# A nanobody against a Micrarchaeota PIN domain protein

The target is a PIN domain-containing protein from a Micrarchaeota archaeon.

Target sequence: MRKVLLDTNFLLVPYQFKVDIFTQVEELLEQAHAFIVPSGVIRELENLAKGKGKEGAAARFGIKLIRHHNPEKVESSGNVDDWILSYAKETGAIVATNDRKLRVKLKKNNVKVISLLSRSRVGVV

Starting nanobody, numbered sequentially like the target: QVQLQESGGGLVQAGGSLRLSCAVSGSIFRIIIVDWYRQAPGKQRELVASLSGSGSTIYADSVKGRFTITRDNAKNTVYLQMNSLKPEDTAVYYCHAFVTLPERKYPWDEYWGQGTQVTVSS

All structures and outcomes here are computed predictions, and none has been checked by experiment.

## CDR2 and the target's H68

The mutant S50L/S56T is strongly disfavored by the calculation. In the starting design, the first incumbent, binder S50 and S56 both hydrogen-bond to target H68, and S56 also packs against it. Leucine removes one hydroxyl and threonine adds a methyl beside the other, so lost bonding or crowding may explain why no reliable pose emerges.

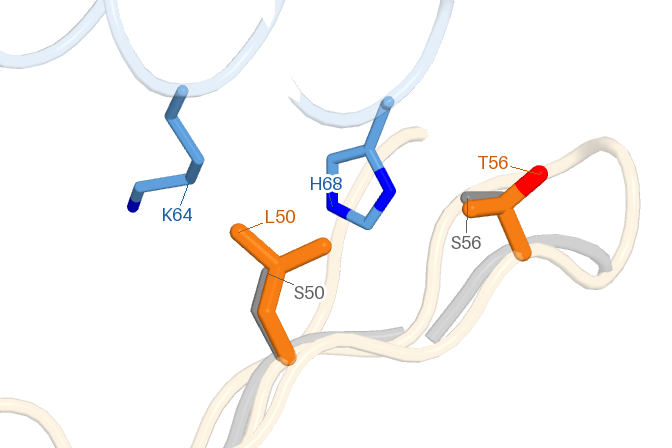
S50L/S56T overlaid on the earlier pose near target K64 and H68, with old side chains gray, new ones orange and target residues blue. In every panel, a dashed line is a polar contact in that particular model; a bond that most other predictions lack is treated as absent in the text.

The calculation strongly disfavors I58T/E110H. Binder I58 lies against target R67 and H68, while E110 only grazes target Y15. The mutant cannot be placed with confidence. Threonine offers less nonpolar surface than isoleucine, a plausible cost, though the charge lost at 110 may also matter.

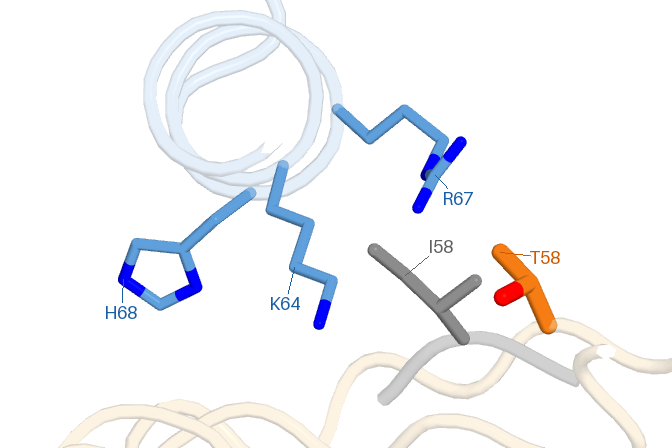
I58T beside target K64, R67 and H68.

## CDR1 and CDR3 around the target's F61 and K18

I33G/D109Q is heavily disfavored. Glycine removes the side chain that rests on target F61 and K64, and glutamine neutralizes the binder's salt bridge partner for target K18. Either loss could account for the uncertain pose.

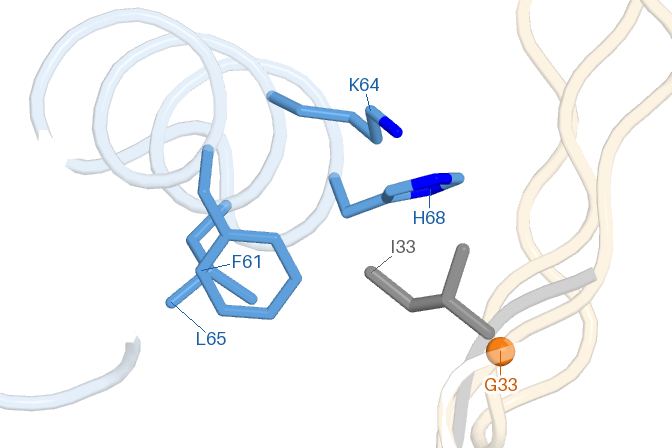
I33G overlaid on the earlier pose, with target F61, K64, L65 and H68.

For F29Y/P107R the calculation has no clear preference, and the incumbent stays. Binder position 29 has no lasting target contact with either ring. R107 packs on target K18 as proline does, but brings a positive charge near target R119. New hydrogen bonds from the binder backbone to target Q24 and K18 may offset this and the packing lost by binder D35 and F98.

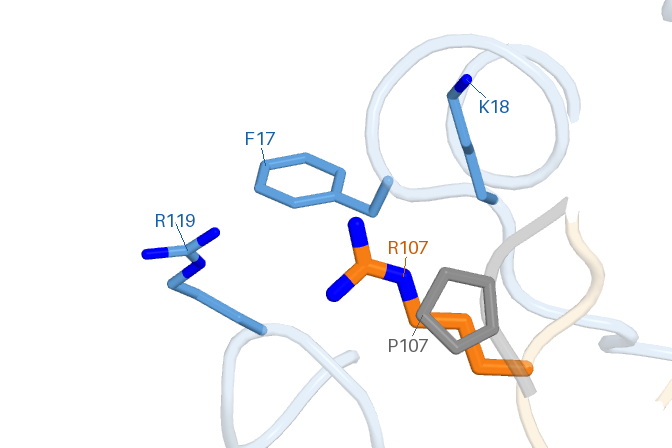
P107R with target F17, K18 and R119.

I58L/W108F is favored and becomes the incumbent. Binder L58 keeps the packing on target R67 and H68. F108 touches the same target residues as tryptophan, P14, K18, V19, D20 and F61, and adds a backbone-to-backbone hydrogen bond with K18. Binder Y106 also gains packing on target Q24, while D35 loses its packing on target K64. The smaller ring may let the loop settle more closely, but the two edits are not separated.

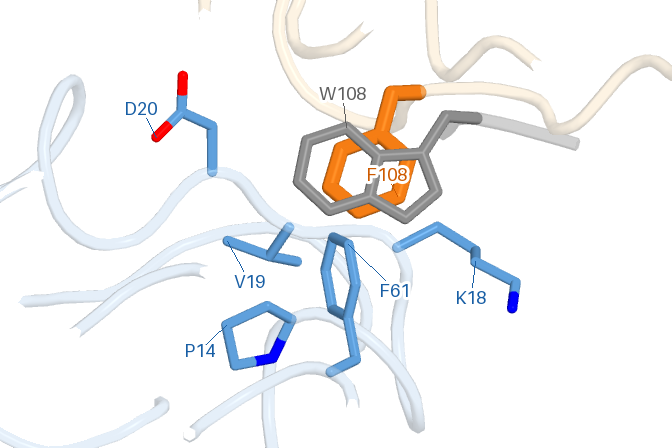
W108F among target P14, K18, V19, D20 and F61.

## Binder positions 50, 98 and 106

With S50N/Y106W, the calculation turns sharply against the design and finds no dependable pose. In the incumbent, binder Y106 packs on target Q24 and R121 and hydrogen-bonds to E27. Tryptophan is bulkier and lacks the hydroxyl. Asparagine at 50 remains polar, but may be too long to reproduce serine's bond to target H68.

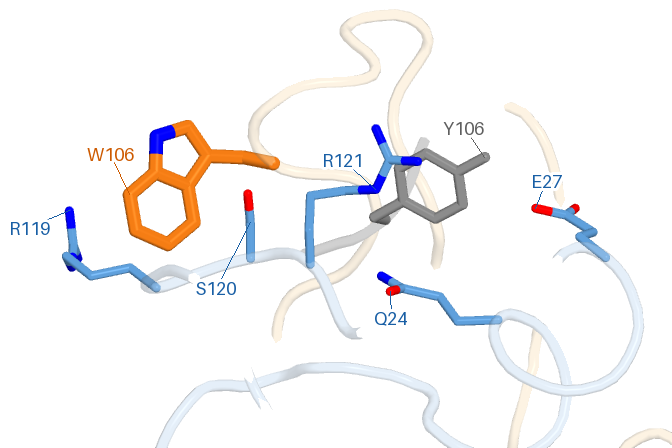
Y106W overlaid on the earlier pose, with target Q24, E27, R119, S120 and R121.

S50E/F98D is also strongly disfavored, and its placement is uncertain. Binder S50 again gives up its hydroxyl at target H68, and F98 loses the ring that meets target F61. Both become carboxylates, which are costly to shield from water without a well-placed partner.

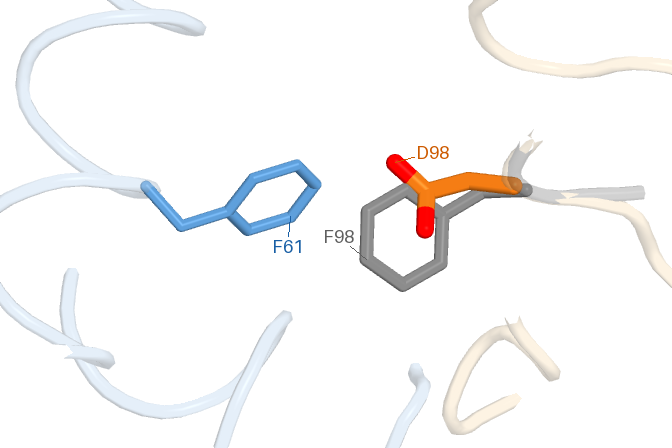
F98D overlaid on the earlier pose beside target F61.

The calculation favors I32N/Y106N, the next incumbent. Binder position 32 loses its packing on target D20, and position 106 leaves target Q24, E27 and R121 to lie against K18. Binder D109 gains a salt bridge with target K18 and E110 a hydrogen bond to target Y15, although F108 loses its backbone bond. The benefit may come from a rearranged CDR3, or from taking a hydrophobic side chain away from an aspartate.

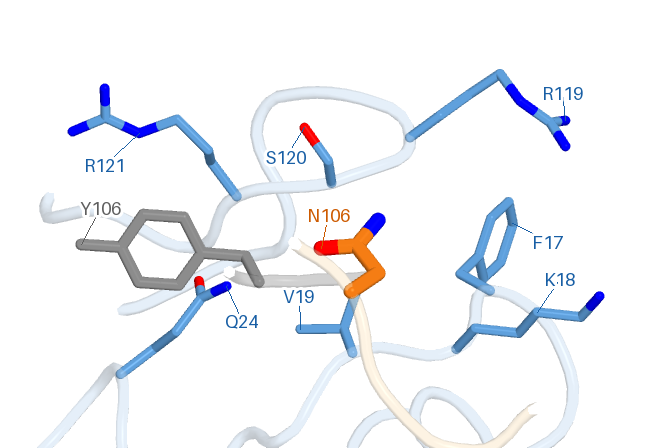
Y106N with target F17, K18, V19, Q24, R119, S120 and R121.

## Binder positions 33, 58, 98 and 107

L58I/P107I is disfavored. Binder I58 covers the same target R67 and H68 as leucine. At 107, isoleucine keeps target K18 and trades V19 for S120. The backbones of binder N106 and F108 gain bonds to target Q24 and K18, respectively. Against that, binder I33 leaves target K64, N106 stops packing on K18, and E110 loses its bond to Y15, losses that may outweigh the gains.

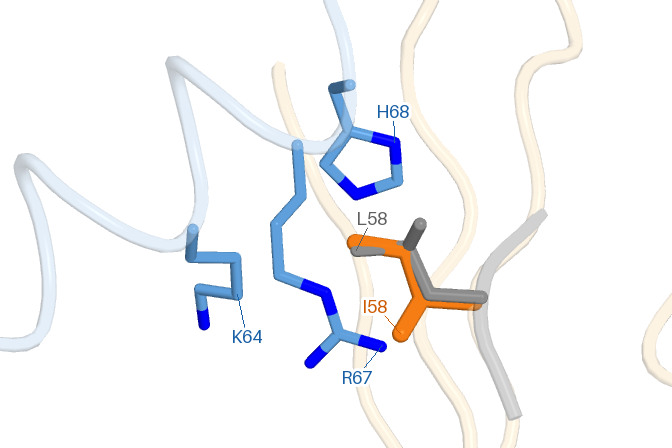
L58I beside target K64, R67 and H68.

I33Y/L58I is disfavored by a wide margin. Binder Y33 keeps target F61, leaves K64, reaches L65 and H68, and hydrogen-bonds to H69. I58 adds packing on target K64 and F108 regains its backbone bond, while binder Y37 loses a hydrogen bond to K64. These mostly richer contacts do not explain so large a drop.

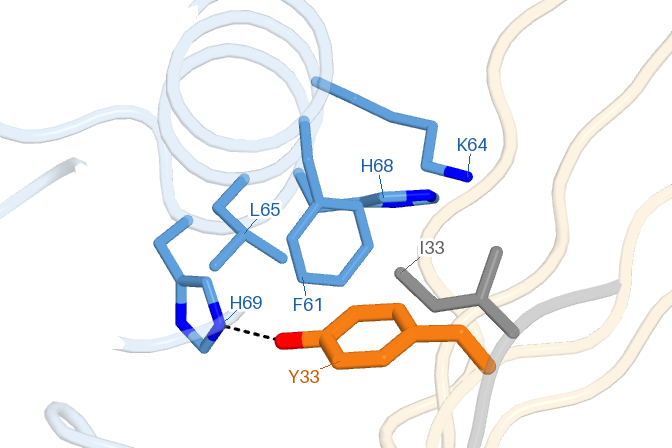
I33Y with target F61, K64, L65, H68 and H69.

F98H/P107I comes out level with the incumbent and is not kept. Binder H98 holds target F61 but loses Y15, and I107 again swaps target V19 for S120. The backbone bonds of binder N106 and F108 return, perhaps balancing the loss of N106's packing on target K18 and of the contacts from binder I33 and Y37 to target K64.

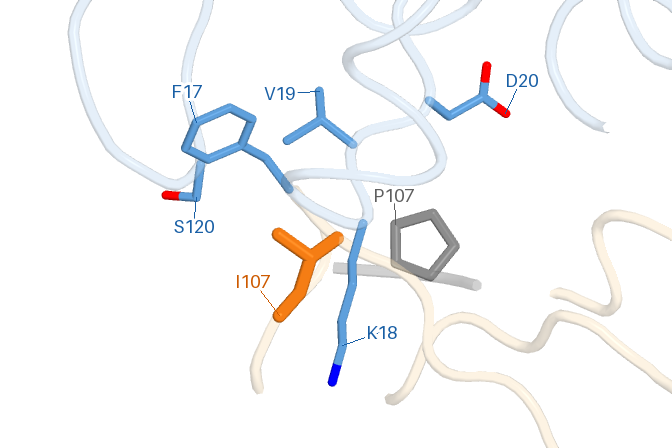
P107I with target F17, K18, V19, D20 and S120.

I33Y/F98H is neither favored nor disfavored, so the incumbent stands. Binder Y33 spreads across target F61, K64, L65 and H68, this time without a bond to H69. H98 touches only target F61, and the hydrogen bonds from binder Y37 to target K64 and from E110 to Y15 disappear. Broader packing seems to compensate for these losses.

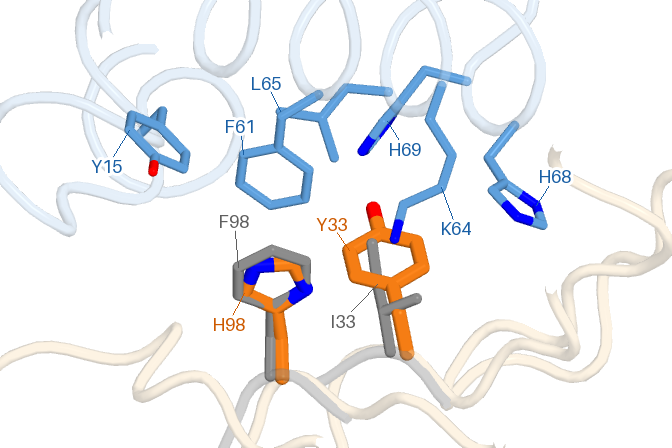
I33Y/F98H with target Y15, F61, K64, L65, H68 and H69.

The calculation strongly disfavors L58I/F98H, which yields no trustworthy pose. Isoleucine moves the branch point of the binder side chain facing target R67 and H68, and histidine puts a smaller, more polar ring by target Y15 and F61. All three pairs containing L58I fare badly while the other F98H pairs are neutral, suggesting that leucine suits this background better.

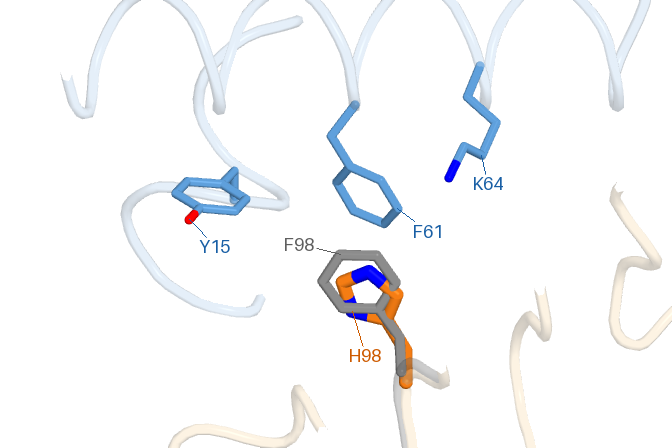
F98H overlaid on the earlier pose, with target Y15, F61 and K64.

Combined as I33Y/L58I/F98H/P107I, the same edits are favored, and this mutant becomes the incumbent. Binder Y33 leaves target F61 and K64 to pack on L65 and H68 and hydrogen-bond to H69. H98 stays on target F61, I58 on R67 and H68, and I107 meets K18 and S120.

Elsewhere, binder R30 gains a salt bridge with target E27, N32 a hydrogen bond to D20, and N106 a backbone bond to Q24. The Y37 and E110 hydrogen bonds and N106's packing on target K18 are lost. None of the tested pairs helps, so the gain appears cooperative, perhaps through a shift that engages more of CDR1. Any penalty for I58 evidently depends on the other residues present.

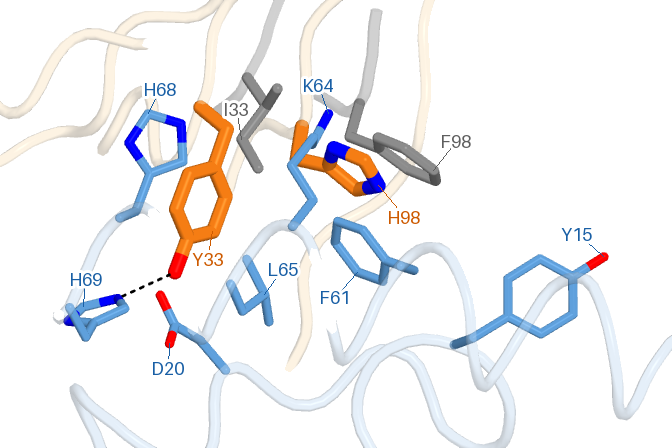
I33Y/F98H with target Y15, D20, F61, K64, L65, H68 and H69.

## The aromatic residues at binder positions 33 and 108

Y33I/F108W, which restores two starting residues, is strongly disfavored. Binder I33 touches only target F61, giving up L65, H68 and H69. W108 keeps the backbone bond to target K18, hydrogen-bonds to D20 and packs on D20, F61 and L65, but no longer on P14, K18 or V19. Binder R30 and N32 lose their polar links to the target, and N106 leaves target S120. The larger ring seems to sit differently, though either reversion could drive the decline.

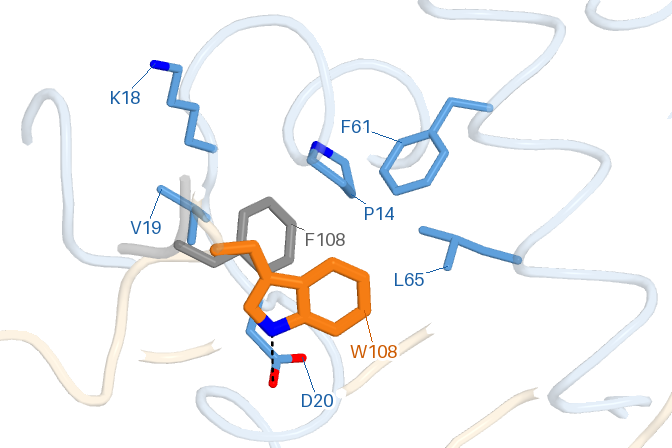
F108W among target P14, K18, V19, D20, F61 and L65.

## The target's H68 and K18

S52R/D109G is heavily disfavored, with no convincing pose. Binder S52 fits against target H68, where a long, positive arginine may be crowded on a helix that already carries K64 and R67. Glycine at 109 removes the salt bridge to target K18 and may loosen CDR3.

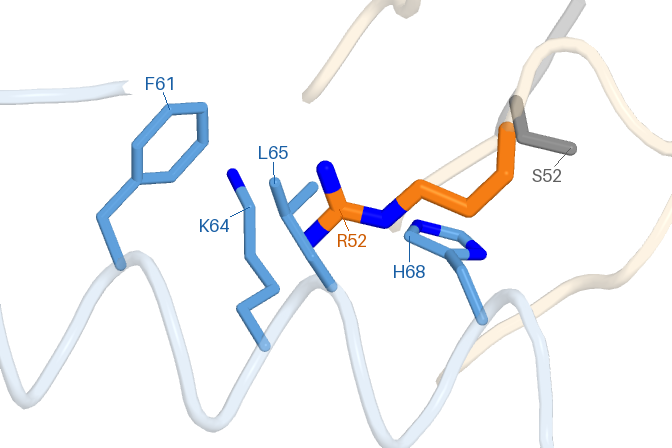
S52R overlaid on the earlier pose, with target F61, K64, L65 and H68.

The calculation strongly disfavors R30I/Y33K/S50F/L51V and cannot settle on a pose. The edits remove binder R30's charge opposite target E27, Y33's ring on target L65 and H68, and S50's hydroxyl at H68. Binder L51 only brushes H68, so valine may matter less, but the effects cannot be separated.

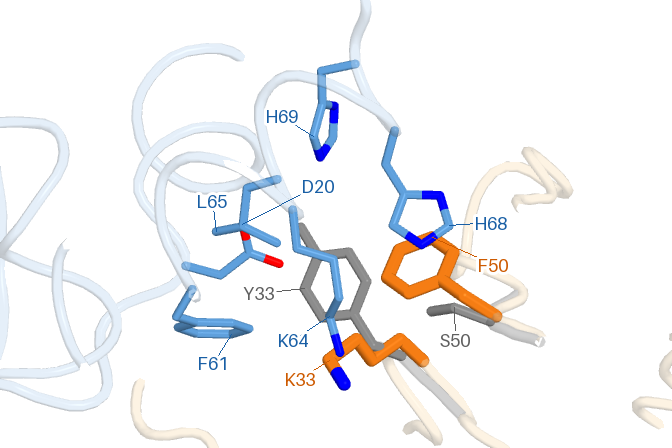
Y33K/S50F overlaid on the earlier pose, with target D20, F61, K64, L65, H68 and H69.

Y33L/S50I/Y59R/D109P is likewise strongly disfavored and poorly placed. The new side chains at binder positions 33 and 50 cannot hydrogen-bond to target H69 and H68, and proline cannot replace the salt bridge to target K18. Arginine at 59 also puts a positive charge where tyrosine skims target R67. Any of these could contribute.

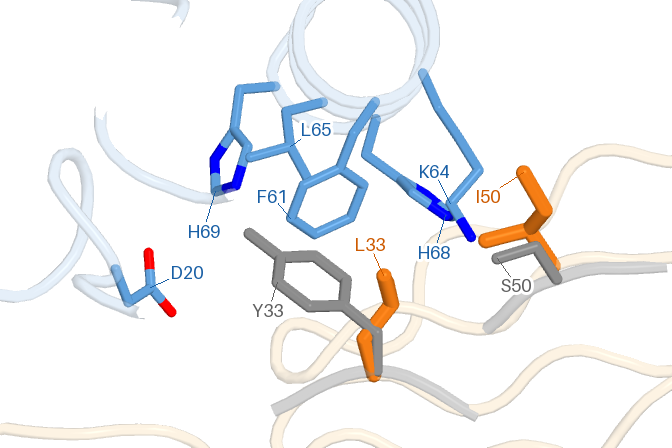
Y33L/S50I overlaid on the earlier pose, with target D20, F61, K64, L65, H68 and H69.

## What the predictions favor at this interface

The best design is I32N/I33Y/F98H/Y106N/P107I/W108F relative to the start, with position 58 back at isoleucine. It is strongly favored over the starting nanobody, and its modelled interface is confident.

Final sequence: QVQLQESGGGLVQAGGSLRLSCAVSGSIFRINYVDWYRQAPGKQRELVASLSGSGSTIYADSVKGRFTITRDNAKNTVYLQMNSLKPEDTAVYYCHAHVTLPERKNIFDEYWGQGTQVTVSS

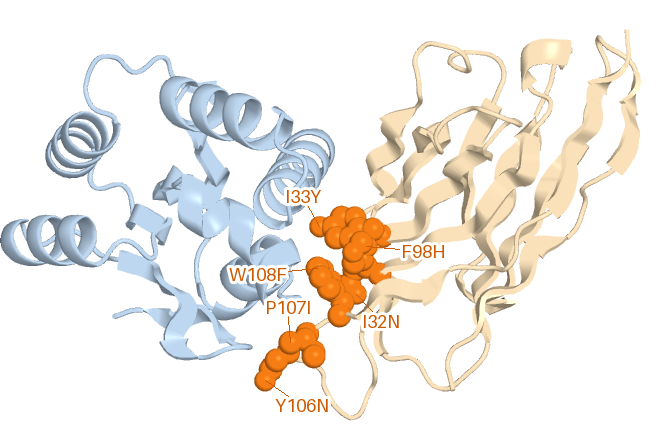
The final complex, with the target pale blue, the binder pale orange and side chains that differ from the start as orange spheres.

Along the target helix from F61 to H69, the predictions favor small hydroxyl side chains at binder positions 50, 52 and 56, gathered around H68. Position 58 suits a branched hydrophobic residue against target R67 and H68, with leucine or isoleucine preferred according to context. Binder H98 supplies a ring on target F61, and D35 an acid opposite K64. Tyrosine at 33 reaches target L65, H68 and H69, but is favored only in combination with the edits at 58, 98 and 107.

Around target P14 to D20, the preferred binder has phenylalanine at 108, packed across the patch with its backbone bonded to K18, flanked by I107 and an acidic D109 for the same lysine. Polar contacts complete the interface, from binder R30 to target E27, N32 to D20, and the N106 backbone to Q24.

The predictions argue against enlarging binder S50, removing the charge at 109, and crowding target H68 with bulky or charged CDR2 side chains. Every mutant that alters S50 or D109 is strongly disfavored, although each carries other edits too. More contacts alone do not ensure a better prediction, and edits that disappoint in pairs can be favored together.